The target is a GOLD domain-containing protein from Gammaproteobacteria, and the sequence here may be just one domain of it. The site is a patch of strands, loops and a short helix, where acidic side chains lie among aromatic ones.

Target sequence: MNKLALSLGLLLLSSQSAWAHYPYMDCVREGEGIRCDIGYSDGSFATGSDVVIYDYDEQELDRVTSDEHSSVYFDLPEGEFFIQFDAGHEDPAEFDYVELQ

Starting minibinder, 72 residues: GVNFSEKAMEAIAEWLEENGFDPSKLESGAVFDEMSREDLMDLLKFLASLGRSSDYLGAYRELRRQYAAKAQ

Predicted complex (target, then binder):
Amino acid sequence: MNKLALSLGLLLLSSQSAWAHYPYMDCVREGEGIRCDIGYSDGSFATGSDVVIYDYDEQELDRVTSDEHSSVYFDLPEGEFFIQFDAGHEDPAEFDYVELQ
Amino acid sequence: GVNFSEKAMEAIAEWLEENGFDPSKLESGAVFDEMSREDLMDLLKFLASLGRSSDYLGAYRELRRQYAAKAQ
Repeated sequence: MNKLALSLGLLLLSSQSAWAHYPYMDCVREGEGIRCDIGYSDGSFATGSDVVIYDYDEQELDRVTSDEHSSVYFDLPEGEFFIQFDAGHEDPAEFDYVELQ
Repeated sequence: GVNFSEKAMEAIAEWLEENGFDPSKLESGAVFDEMSREDLMDLLKFLASLGRSSDYLGAYRELRRQYAAKAQ
């Protein structure tokens, strides 16, 4: 009983990430542009956060601050690009132009 | 050499074999020298289709770098 309970409790603790606060981003084509919705894996909002478009040489093409709905809007860049939401303390969320529907 | 996760190494090796490349050259990265820009883009699209998990993100970034560096 106690050993199984301790093992189960440790598994639950290890499945509760100390950093359940991972950046999240999903992007879609919207009109002639792109809408990205950002946030964190725990469901919390990422308002007032910068989201950046880079070309494949990692040159910054655009930078927009998220609104009160945790959304950003971009004009569609020419060529290859990726979009990044970097919270500064976890791996950034990235979205590549090949993923746009 | 490349520093990919085990899952990424397995997925890429399988793709390489199915597409006529030598997966034994993957760990050193030598296989990328033999791939055209189109082959690299096809592999990049394959990696993107696997999702945005930490298992594949590093490999995706490296393939993006290899594609950008390929002369065209």

All structures and effects on binding here are computed predictions, not measurements.

The binder initially docks through helices 3 and 4 and the loop between them. On helix 3, Arg37 pairs with target Glu80, while Lys45 and Ala48 rest against target Val98 and Glu99, respectively. Loop residue Arg52 forms salt bridges to target Asp26 and Glu99 and leans on target Phe95.

On helix 4, Tyr60 hydrogen-bonds to target Asp96, and Arg61 pairs with target Glu94. Arg64 lies across the target's Tyr56 and Phe82 and bridges to its Glu58 and Glu94. Tyr67 and Ala68 also touch target Tyr56, and Tyr67 hydrogen-bonds to target Glu80.

Every mutation is in the binder. Each trial is built on and compared with the template, meaning the best design so far.

Trial 1: If Leu44Phe + Arg52Met + Tyr60Val + Arg64Glu is introduced, binding is predicted to weaken greatly. No reliable docking emerges, so only the old contacts offer clues. Both arginines supply salt bridges in the template, and Glu64 would put a negative charge beside target Glu58 and Glu94. Lost attraction and new repulsion are plausible causes.

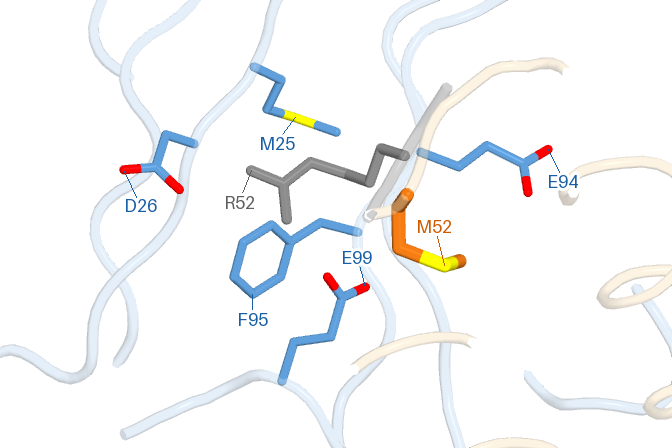
Arg52Met is overlaid on the template's pose, with the old side chain gray, the new one orange and target residues including Asp26, Phe95 and Glu99 blue. Each close-up shows one of several predicted models, with close polar atoms joined by dashes; the discussion ignores those that don't recur across predictions.

Trial 2: What Arg52Val + Arg61Glu does to predicted binding is reduce it sharply. The binder cannot be placed with confidence. Valine has neither the reach nor the charge to engage target Asp26 and Glu99, and Glu61 would probably repel target Glu94, the arginine's former partner.

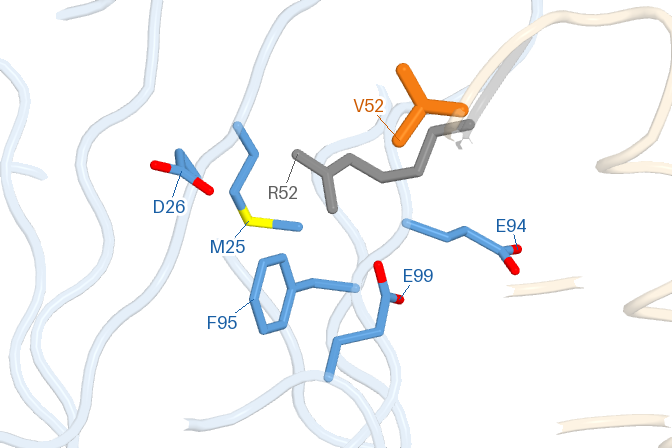
Arg52Val is superimposed on the template's pose near target Asp26, Phe95 and Glu99.

Trial 3: Arg64Trp + Tyr67Lys, compared with the template, produces much looser modelled binding, with no dependable pose. Tryptophan could in principle cover target Tyr56 and Phe82, but it cannot replace arginine's salt bridges. Lys67 might pair with target Glu80, although it gives up the ring that lies against target Tyr56.

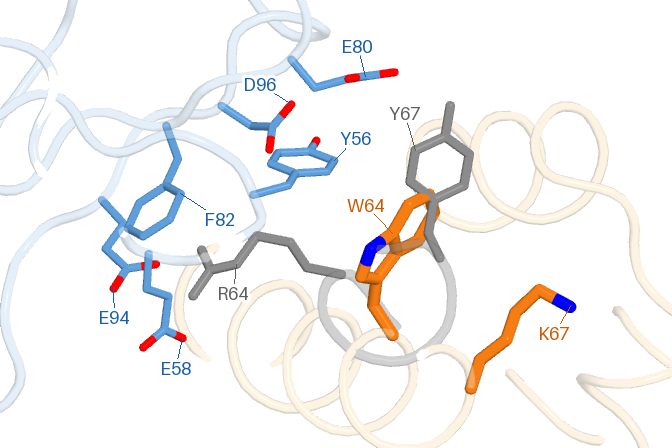
Arg64Trp + Tyr67Lys is laid onto the template's pose beside target Tyr56, Glu80, Phe82 and Glu94.

Trial 4: For Arg52Asp + Leu57Glu + Tyr67Phe, the computed verdict is a severely impaired binder. Its placement is uncertain, but Asp52 would face target Asp26 and Glu99, and Glu57 would sit near target Glu94, suggesting repulsion. Phe67 also lacks the hydroxyl that bonds to target Glu80.

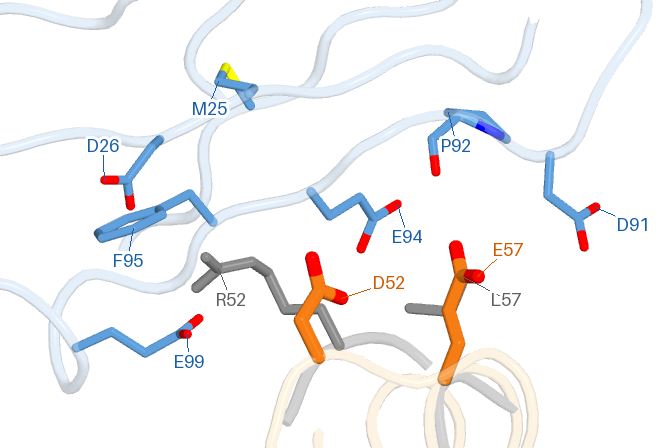
Arg52Asp + Leu57Glu is overlaid on the template's pose near target Asp26, Pro92, Glu94 and Glu99.

Trial 5: If Ser24Glu + Leu44Asp + Arg52Asp + Tyr60Lys is made, binding is expected to be far poorer. No convincing complex forms. The charge reversal at binder position 52 recurs, now with an acid replacing the leucine that grazes target Tyr56, and without the tyrosine that bonds to target Asp96. Any of these could contribute, and the starting design remains the template.

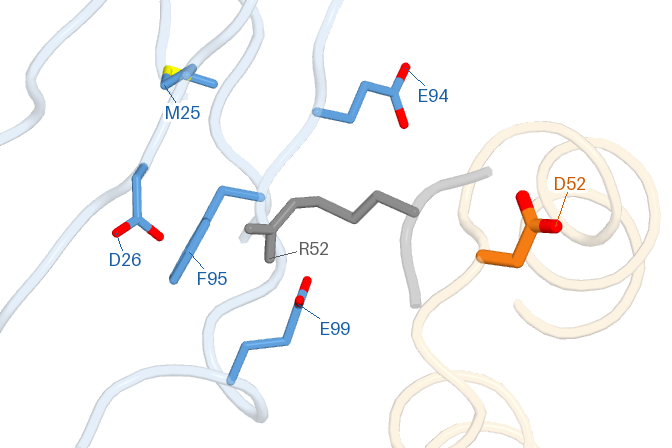
Arg52Asp is placed in the template's pose beside target Asp26, Phe95 and Glu99.

Trial 6: Introducing Ser24Asp + Ala48Leu + Glu62Leu is predicted to improve binding greatly. Where Ala48 reaches only target Glu99, leucine spreads over target Asp96, Val98 and Glu99, plausibly filling spare room. Binder Arg65 also gains a salt bridge to target Glu58. Binder positions 24 and 62 make no lasting contact, though removing Glu62 may ease the approach to an acidic surface. The credit cannot be divided, and all three mutations enter the template.

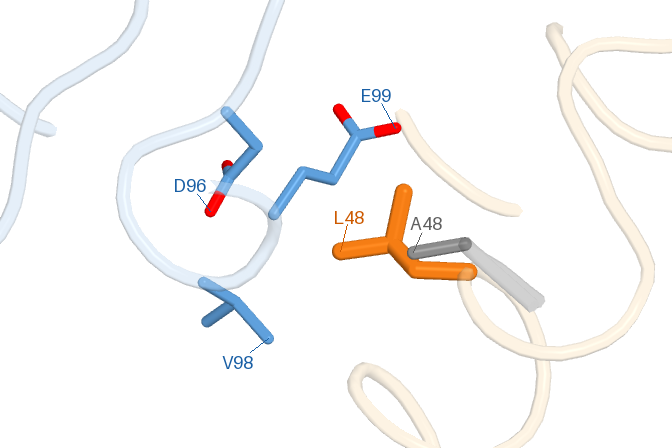
Ala48Leu is shown with target Asp96, Val98 and Glu99.

Trial 7: What Phe46Tyr + Tyr67Ile does to modelled binding is improve it. Ile67 stays against target Tyr56 but loses the contact with target Glu80, while Tyr46 has no steady target partner. Elsewhere, binder Met41 meets target Glu80, Leu44 settles on target Tyr56, and Ser54 hydrogen-bonds to target Asp91. In exchange, binder Leu48 leaves target Val98 and Tyr60 releases target Asp96. The benefit may come from this reseating of the interface. Both mutations are carried forward.

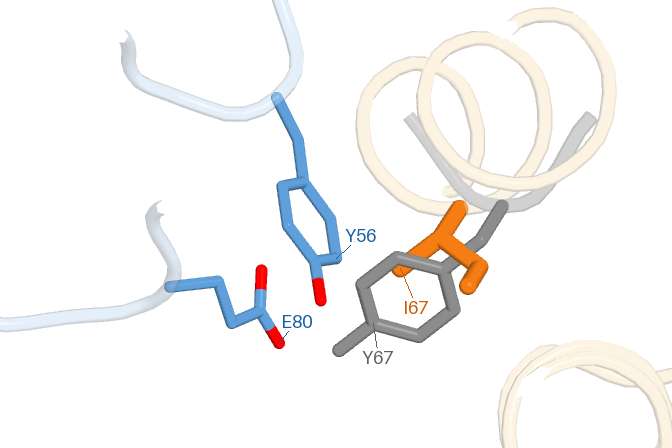
Tyr67Ile appears beside target Tyr56 and Glu80.

Trial 8: Leu48Ala + Arg52Lys + Tyr60Ala + Ile67Phe produces predicted binding about equal to the template's. Ala48 loses target Asp96. Lys52 keeps the bridge to target Glu99 and trades target Asp26 and Phe95 for a hydrogen bond to the backbone of target Glu94. Phe67 touches target Tyr56 and Glu80, while binder Arg37 and Met41 let go of that glutamate and Met41 moves onto target Tyr97 and Val98. Gains and losses may cancel, and the template is unchanged.

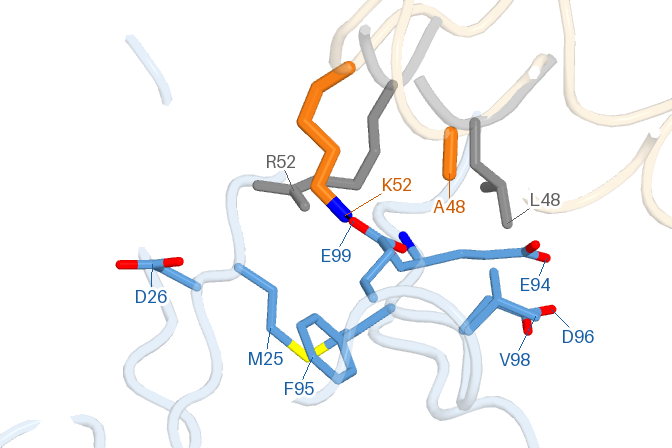
Arg52Lys + Leu48Ala is drawn with target Asp26, Glu94, Asp96 and Glu99.

Trial 9: For Asp24Ser + Arg52Lys + Gly58Pro + Tyr60Lys, the predicted verdict is an improved binder. Lys52 again exchanges target Asp26 and Phe95 for the target's Glu94 backbone while holding its Glu99. The other new residues have no stable target contact, so contacts alone do not explain the difference from trial 8. Dropping an aspartate and adding a lysine makes the binder more positive, which may suit this site. All four mutations go into the template.

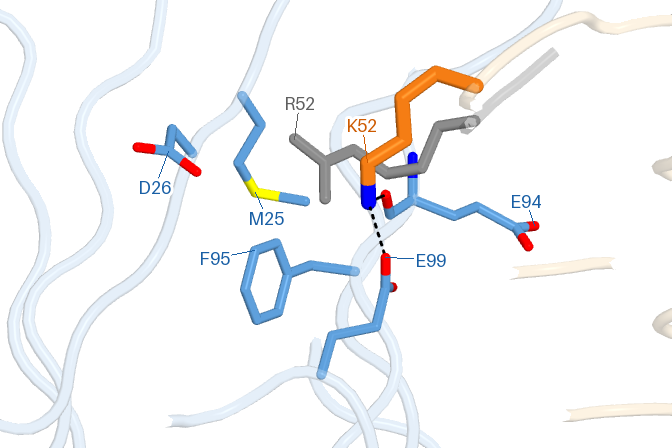
Arg52Lys is shown among target Asp26, Glu94, Phe95 and Glu99.

Trial 10: If Leu57Met + Arg64Tyr + Ile67Leu is made, binding is expected to be much poorer. The variant has no trustworthy pose. In the template, Leu57 nestles against target Asp91, Pro92 and Glu94, and Arg64 covers target Tyr56 and Phe82 while now bridging target Glu94 and Asp96. Losing that charge is the obvious suspect, though the altered shapes at binder positions 57 and 67 may matter too.

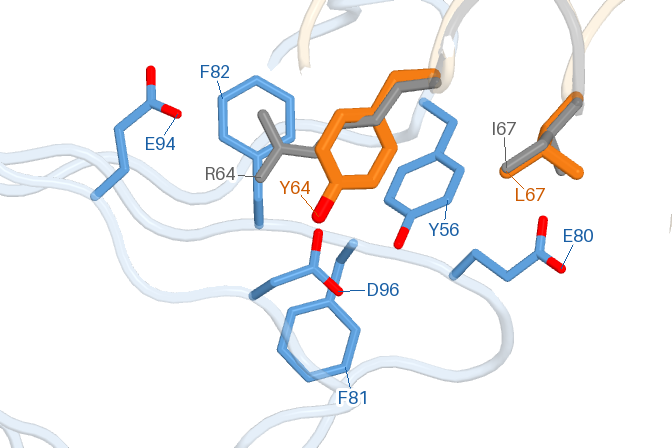
Arg64Tyr + Ile67Leu is overlaid on the template's pose near target Tyr56, Phe82, Glu94 and Asp96.

Trial 11: With Lys45Gln + Leu48Lys + Leu57Gly + Ile67Trp introduced, binding is predicted to weaken drastically, and the docking becomes uncertain. Gly57 removes the side chain lying on target Pro92 and may loosen helix 4, while Trp67 adds bulk at target Tyr56. The helix 3 mutations alter the residues touching target Asp96, Val98 and Glu99. A lysine placed near those acids evidently does not rescue the combination.

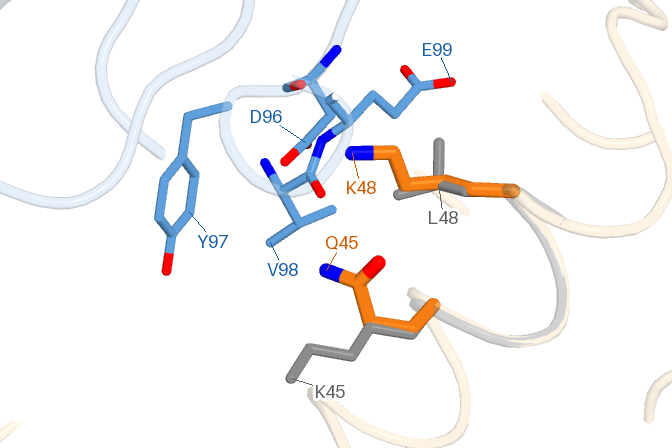
Leu48Lys + Lys45Gln is superimposed on the template's pose beside target Asp96, Val98 and Glu99.

Trial 12: What Asp39Glu + Leu48Ala + Arg61Gln + Ile67Arg does to computed binding is reduce it heavily. Gln61 only brushes target Glu94 where arginine forms a salt bridge, Ala48 loses target Asp96, and Glu39 stays out of contact. Binder Lys52 and Ser54 also lose their polar links to the target. New bridges from Arg67 to target Glu80 and from Lys60 to target Glu99 do not compensate, which suggests that the location of a charge pair matters.

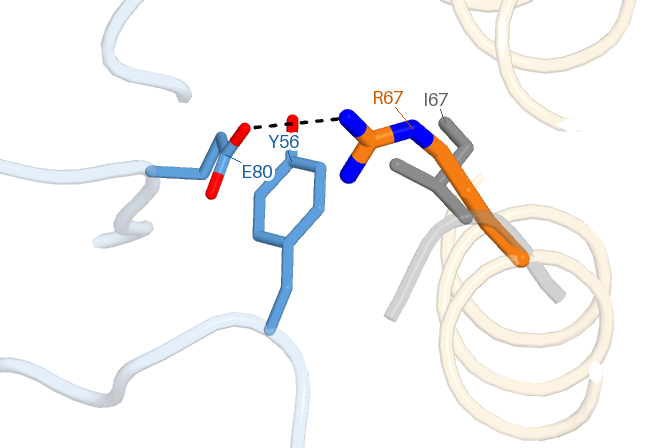
Ile67Arg is drawn next to target Tyr56 and Glu80.

Trial 13: Leu44Met + Ser54Asn + Arg64Leu, set against the template, produces far looser predicted binding. Leu64 still covers target Tyr56 and Phe82 but cannot bridge to target Glu94 and Asp96, hinting that packing alone is insufficient here. However, Met44 also draws back from target Tyr56, and target Asp91 loses both its hydrogen bond from binder position 54 and its contact with binder Leu57.

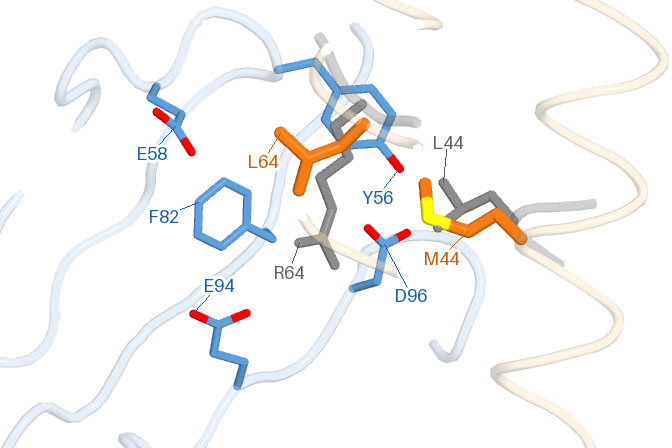
Arg64Leu + Leu44Met appears with target Tyr56, Phe82, Glu94 and Asp96.

Trial 14: For Arg37Val + Leu48Ile + Arg64Ala + Arg65Lys, the modelled verdict is a badly impaired binder. No clear docking is found. Val37 cannot pair with target Glu80, and Ala64 lacks both arginine's length and its charge. Those losses probably outweigh the more conservative swaps facing target Glu99 and Glu58.

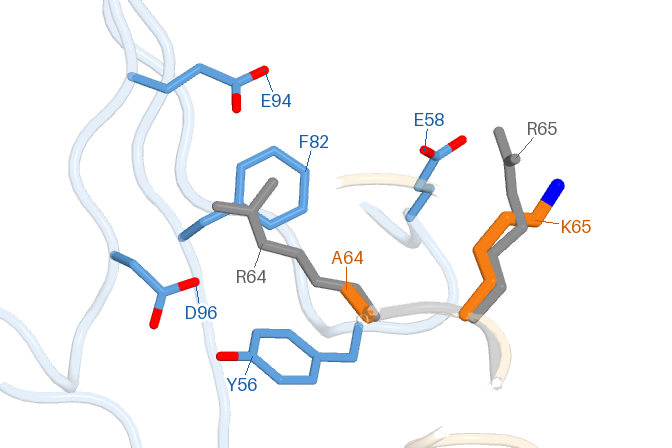
Arg64Ala + Arg65Lys is laid onto the template's pose near target Tyr56, Glu58, Phe82 and Glu94.

Trial 15: If Leu44Tyr + Lys52Asn + Lys60Arg is made, binding is expected to be comparable. Tyr44 stays on target Tyr56 and adds a hydrogen bond to target Asp96, which loses its bridge from binder Arg64. Asn52 keeps the bond to the target's Glu94 backbone but drops the bridge to its Glu99, while Arg60 gains one to target Glu94. A neutral polar residue thus seems acceptable at binder position 52, at least in this company. The template stays as it is.

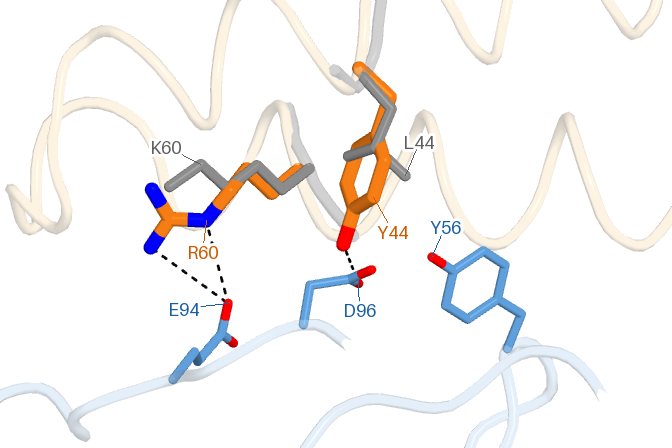
Leu44Tyr + Lys60Arg is shown with target Tyr56, Glu94 and Asp96.

Trial 16: Introducing Met41Glu + Leu48Phe + Ile67Trp is predicted to weaken binding severely. The larger rings add contact, with Phe48 reaching target Glu94 and Trp67 reaching target Glu80. Glu41 even hydrogen-bonds to target Tyr97. Yet it also sits close to target Glu80, whose salt bridge with binder Arg37 disappears. Repulsion may override the extra packing, or the rings may simply fit poorly.

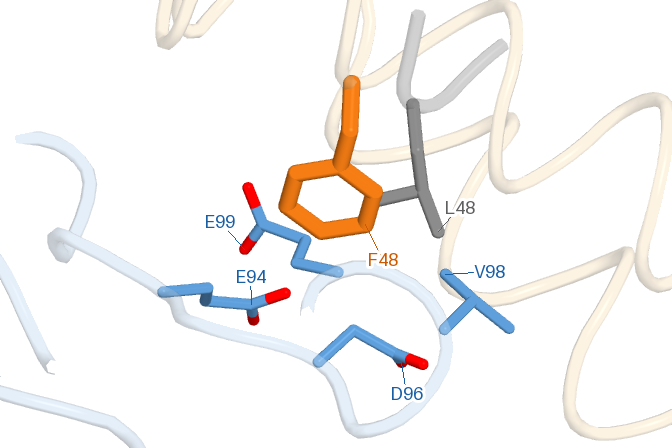
Leu48Phe is drawn among target Glu94, Asp96, Val98 and Glu99.

Trial 17: What Arg61Ala + Arg64Gly + Arg65Leu + Ile67His does to predicted binding is cut it steeply, leaving no credible pose. Helix 4 is stripped of the arginines that pair with target Glu58, Glu94 and Asp96, probably removing its electrostatic anchor. Glycine may also destabilize the helix, and histidine offers target Tyr56 a more polar partner.

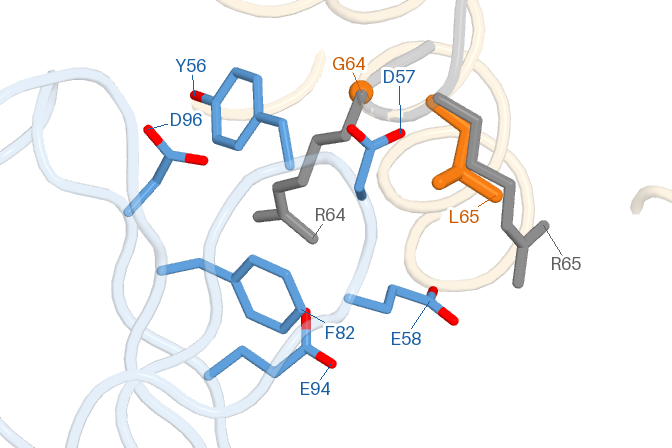
Arg64Gly + Arg65Leu is overlaid on the template's pose beside target Tyr56, Glu58, Glu94 and Asp96.

Trial 18: Arg61Tyr + Ile67Arg + Ala68Lys produces much looser computed binding than the template. The binder's placement is unresolved despite its higher positive charge. Tyr61 cannot form the salt bridge to target Glu94, and long charged side chains may be awkward where compact, nonpolar Ile67 and Ala68 meet target Tyr56.

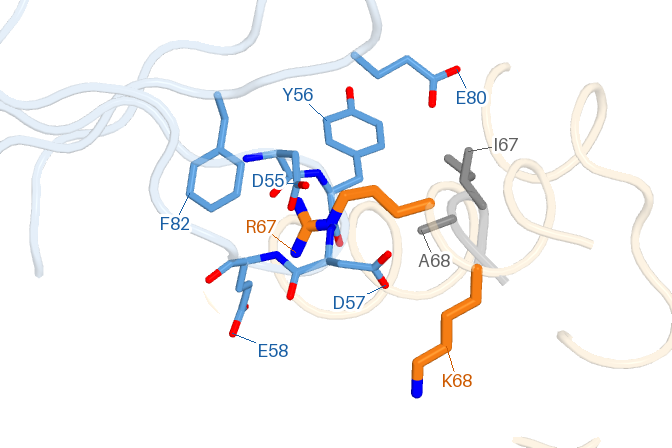
Ile67Arg + Ala68Lys is placed in the template's pose near target Tyr56, Asp57, Glu58 and Glu80.

Trial 19: For Lys45Arg + Arg64Pro + Ile67Val, the predicted verdict is a greatly impaired binder. Pro64 and Val67 both touch target Tyr56, but proline loses target Phe82 and the bridges to target Glu94 and Asp96, and it may strain the helix. Arg45 leaves target Val98, and binder Ser54 loses its hydrogen bond to target Asp91. Added packing by binder Arg61 and Arg65 does not make up the difference.

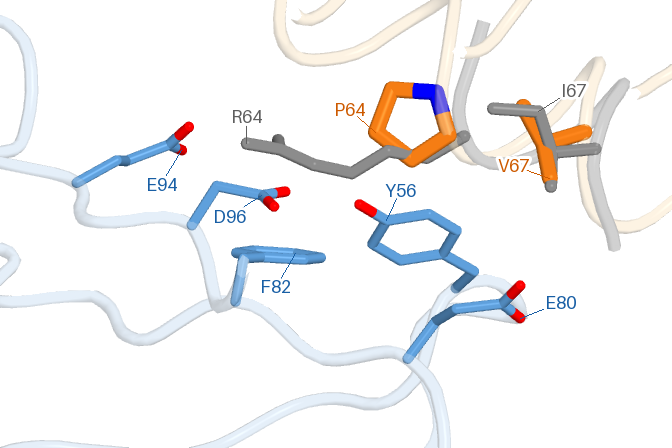
Arg64Pro + Ile67Val appears beside target Tyr56, Phe82, Glu94 and Asp96.

The best design overall comes from trial 9 and is predicted to bind far better than the start, with a confidently modelled interface. It carries Phe46Tyr + Ala48Leu + Arg52Lys + Gly58Pro + Tyr60Lys + Glu62Leu + Tyr67Ile, with position 24 back to serine.

Final sequence: GVNFSEKAMEAIAEWLEENGFDPSKLESGAVFDEMSREDLMDLLKYLLSLGKSSDYLPAKRLLRRQIAAKAQ

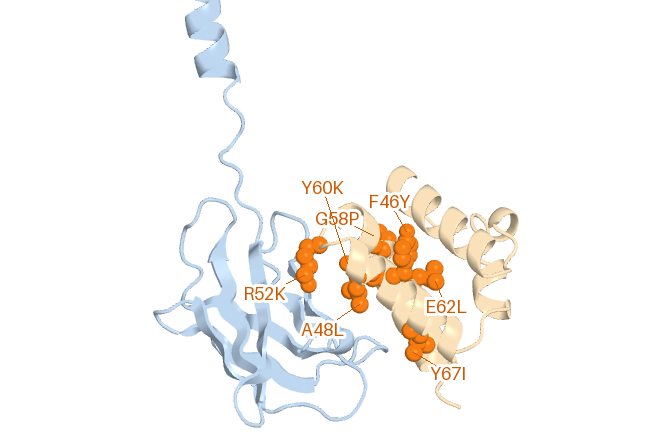
The whole final complex is shown with the target pale blue, the binder pale orange and the side chains that differ from the start as orange spheres.

For this target, the predictions favor well-placed positive charges backed by moderately sized nonpolar side chains. Since no mutation is tested alone, each positional preference is an inference. The strongest case is for binder Arg64, whose long side chain lies on target Tyr56 and Phe82 while its charged tip reaches target Glu94 and Asp96. Next is binder Arg61, paired with target Glu94. Every variant replacing either fares far worse. Binder Arg37 and Arg65 extend the charge pairing to target Glu80 and Glu58.

For packing, the favored binder has Leu48 against target Asp96 and Glu99, Leu57 by target Pro92, and Lys45 on target Val98. Its Leu44, Ile67 and Ala68 surround target Tyr56, with Tyr44 or Phe67 tolerated in some combinations. Binder position 52 suits a hydrogen-bond donor such as lysine facing the target's Glu94 backbone, and Ser54 supplies a small donor for target Asp91.

The predictions argue against acidic residues on the binding face, tryptophan or charged residues at binder position 67, and giving up the helix 4 salt bridges for extra bulk or for charges elsewhere.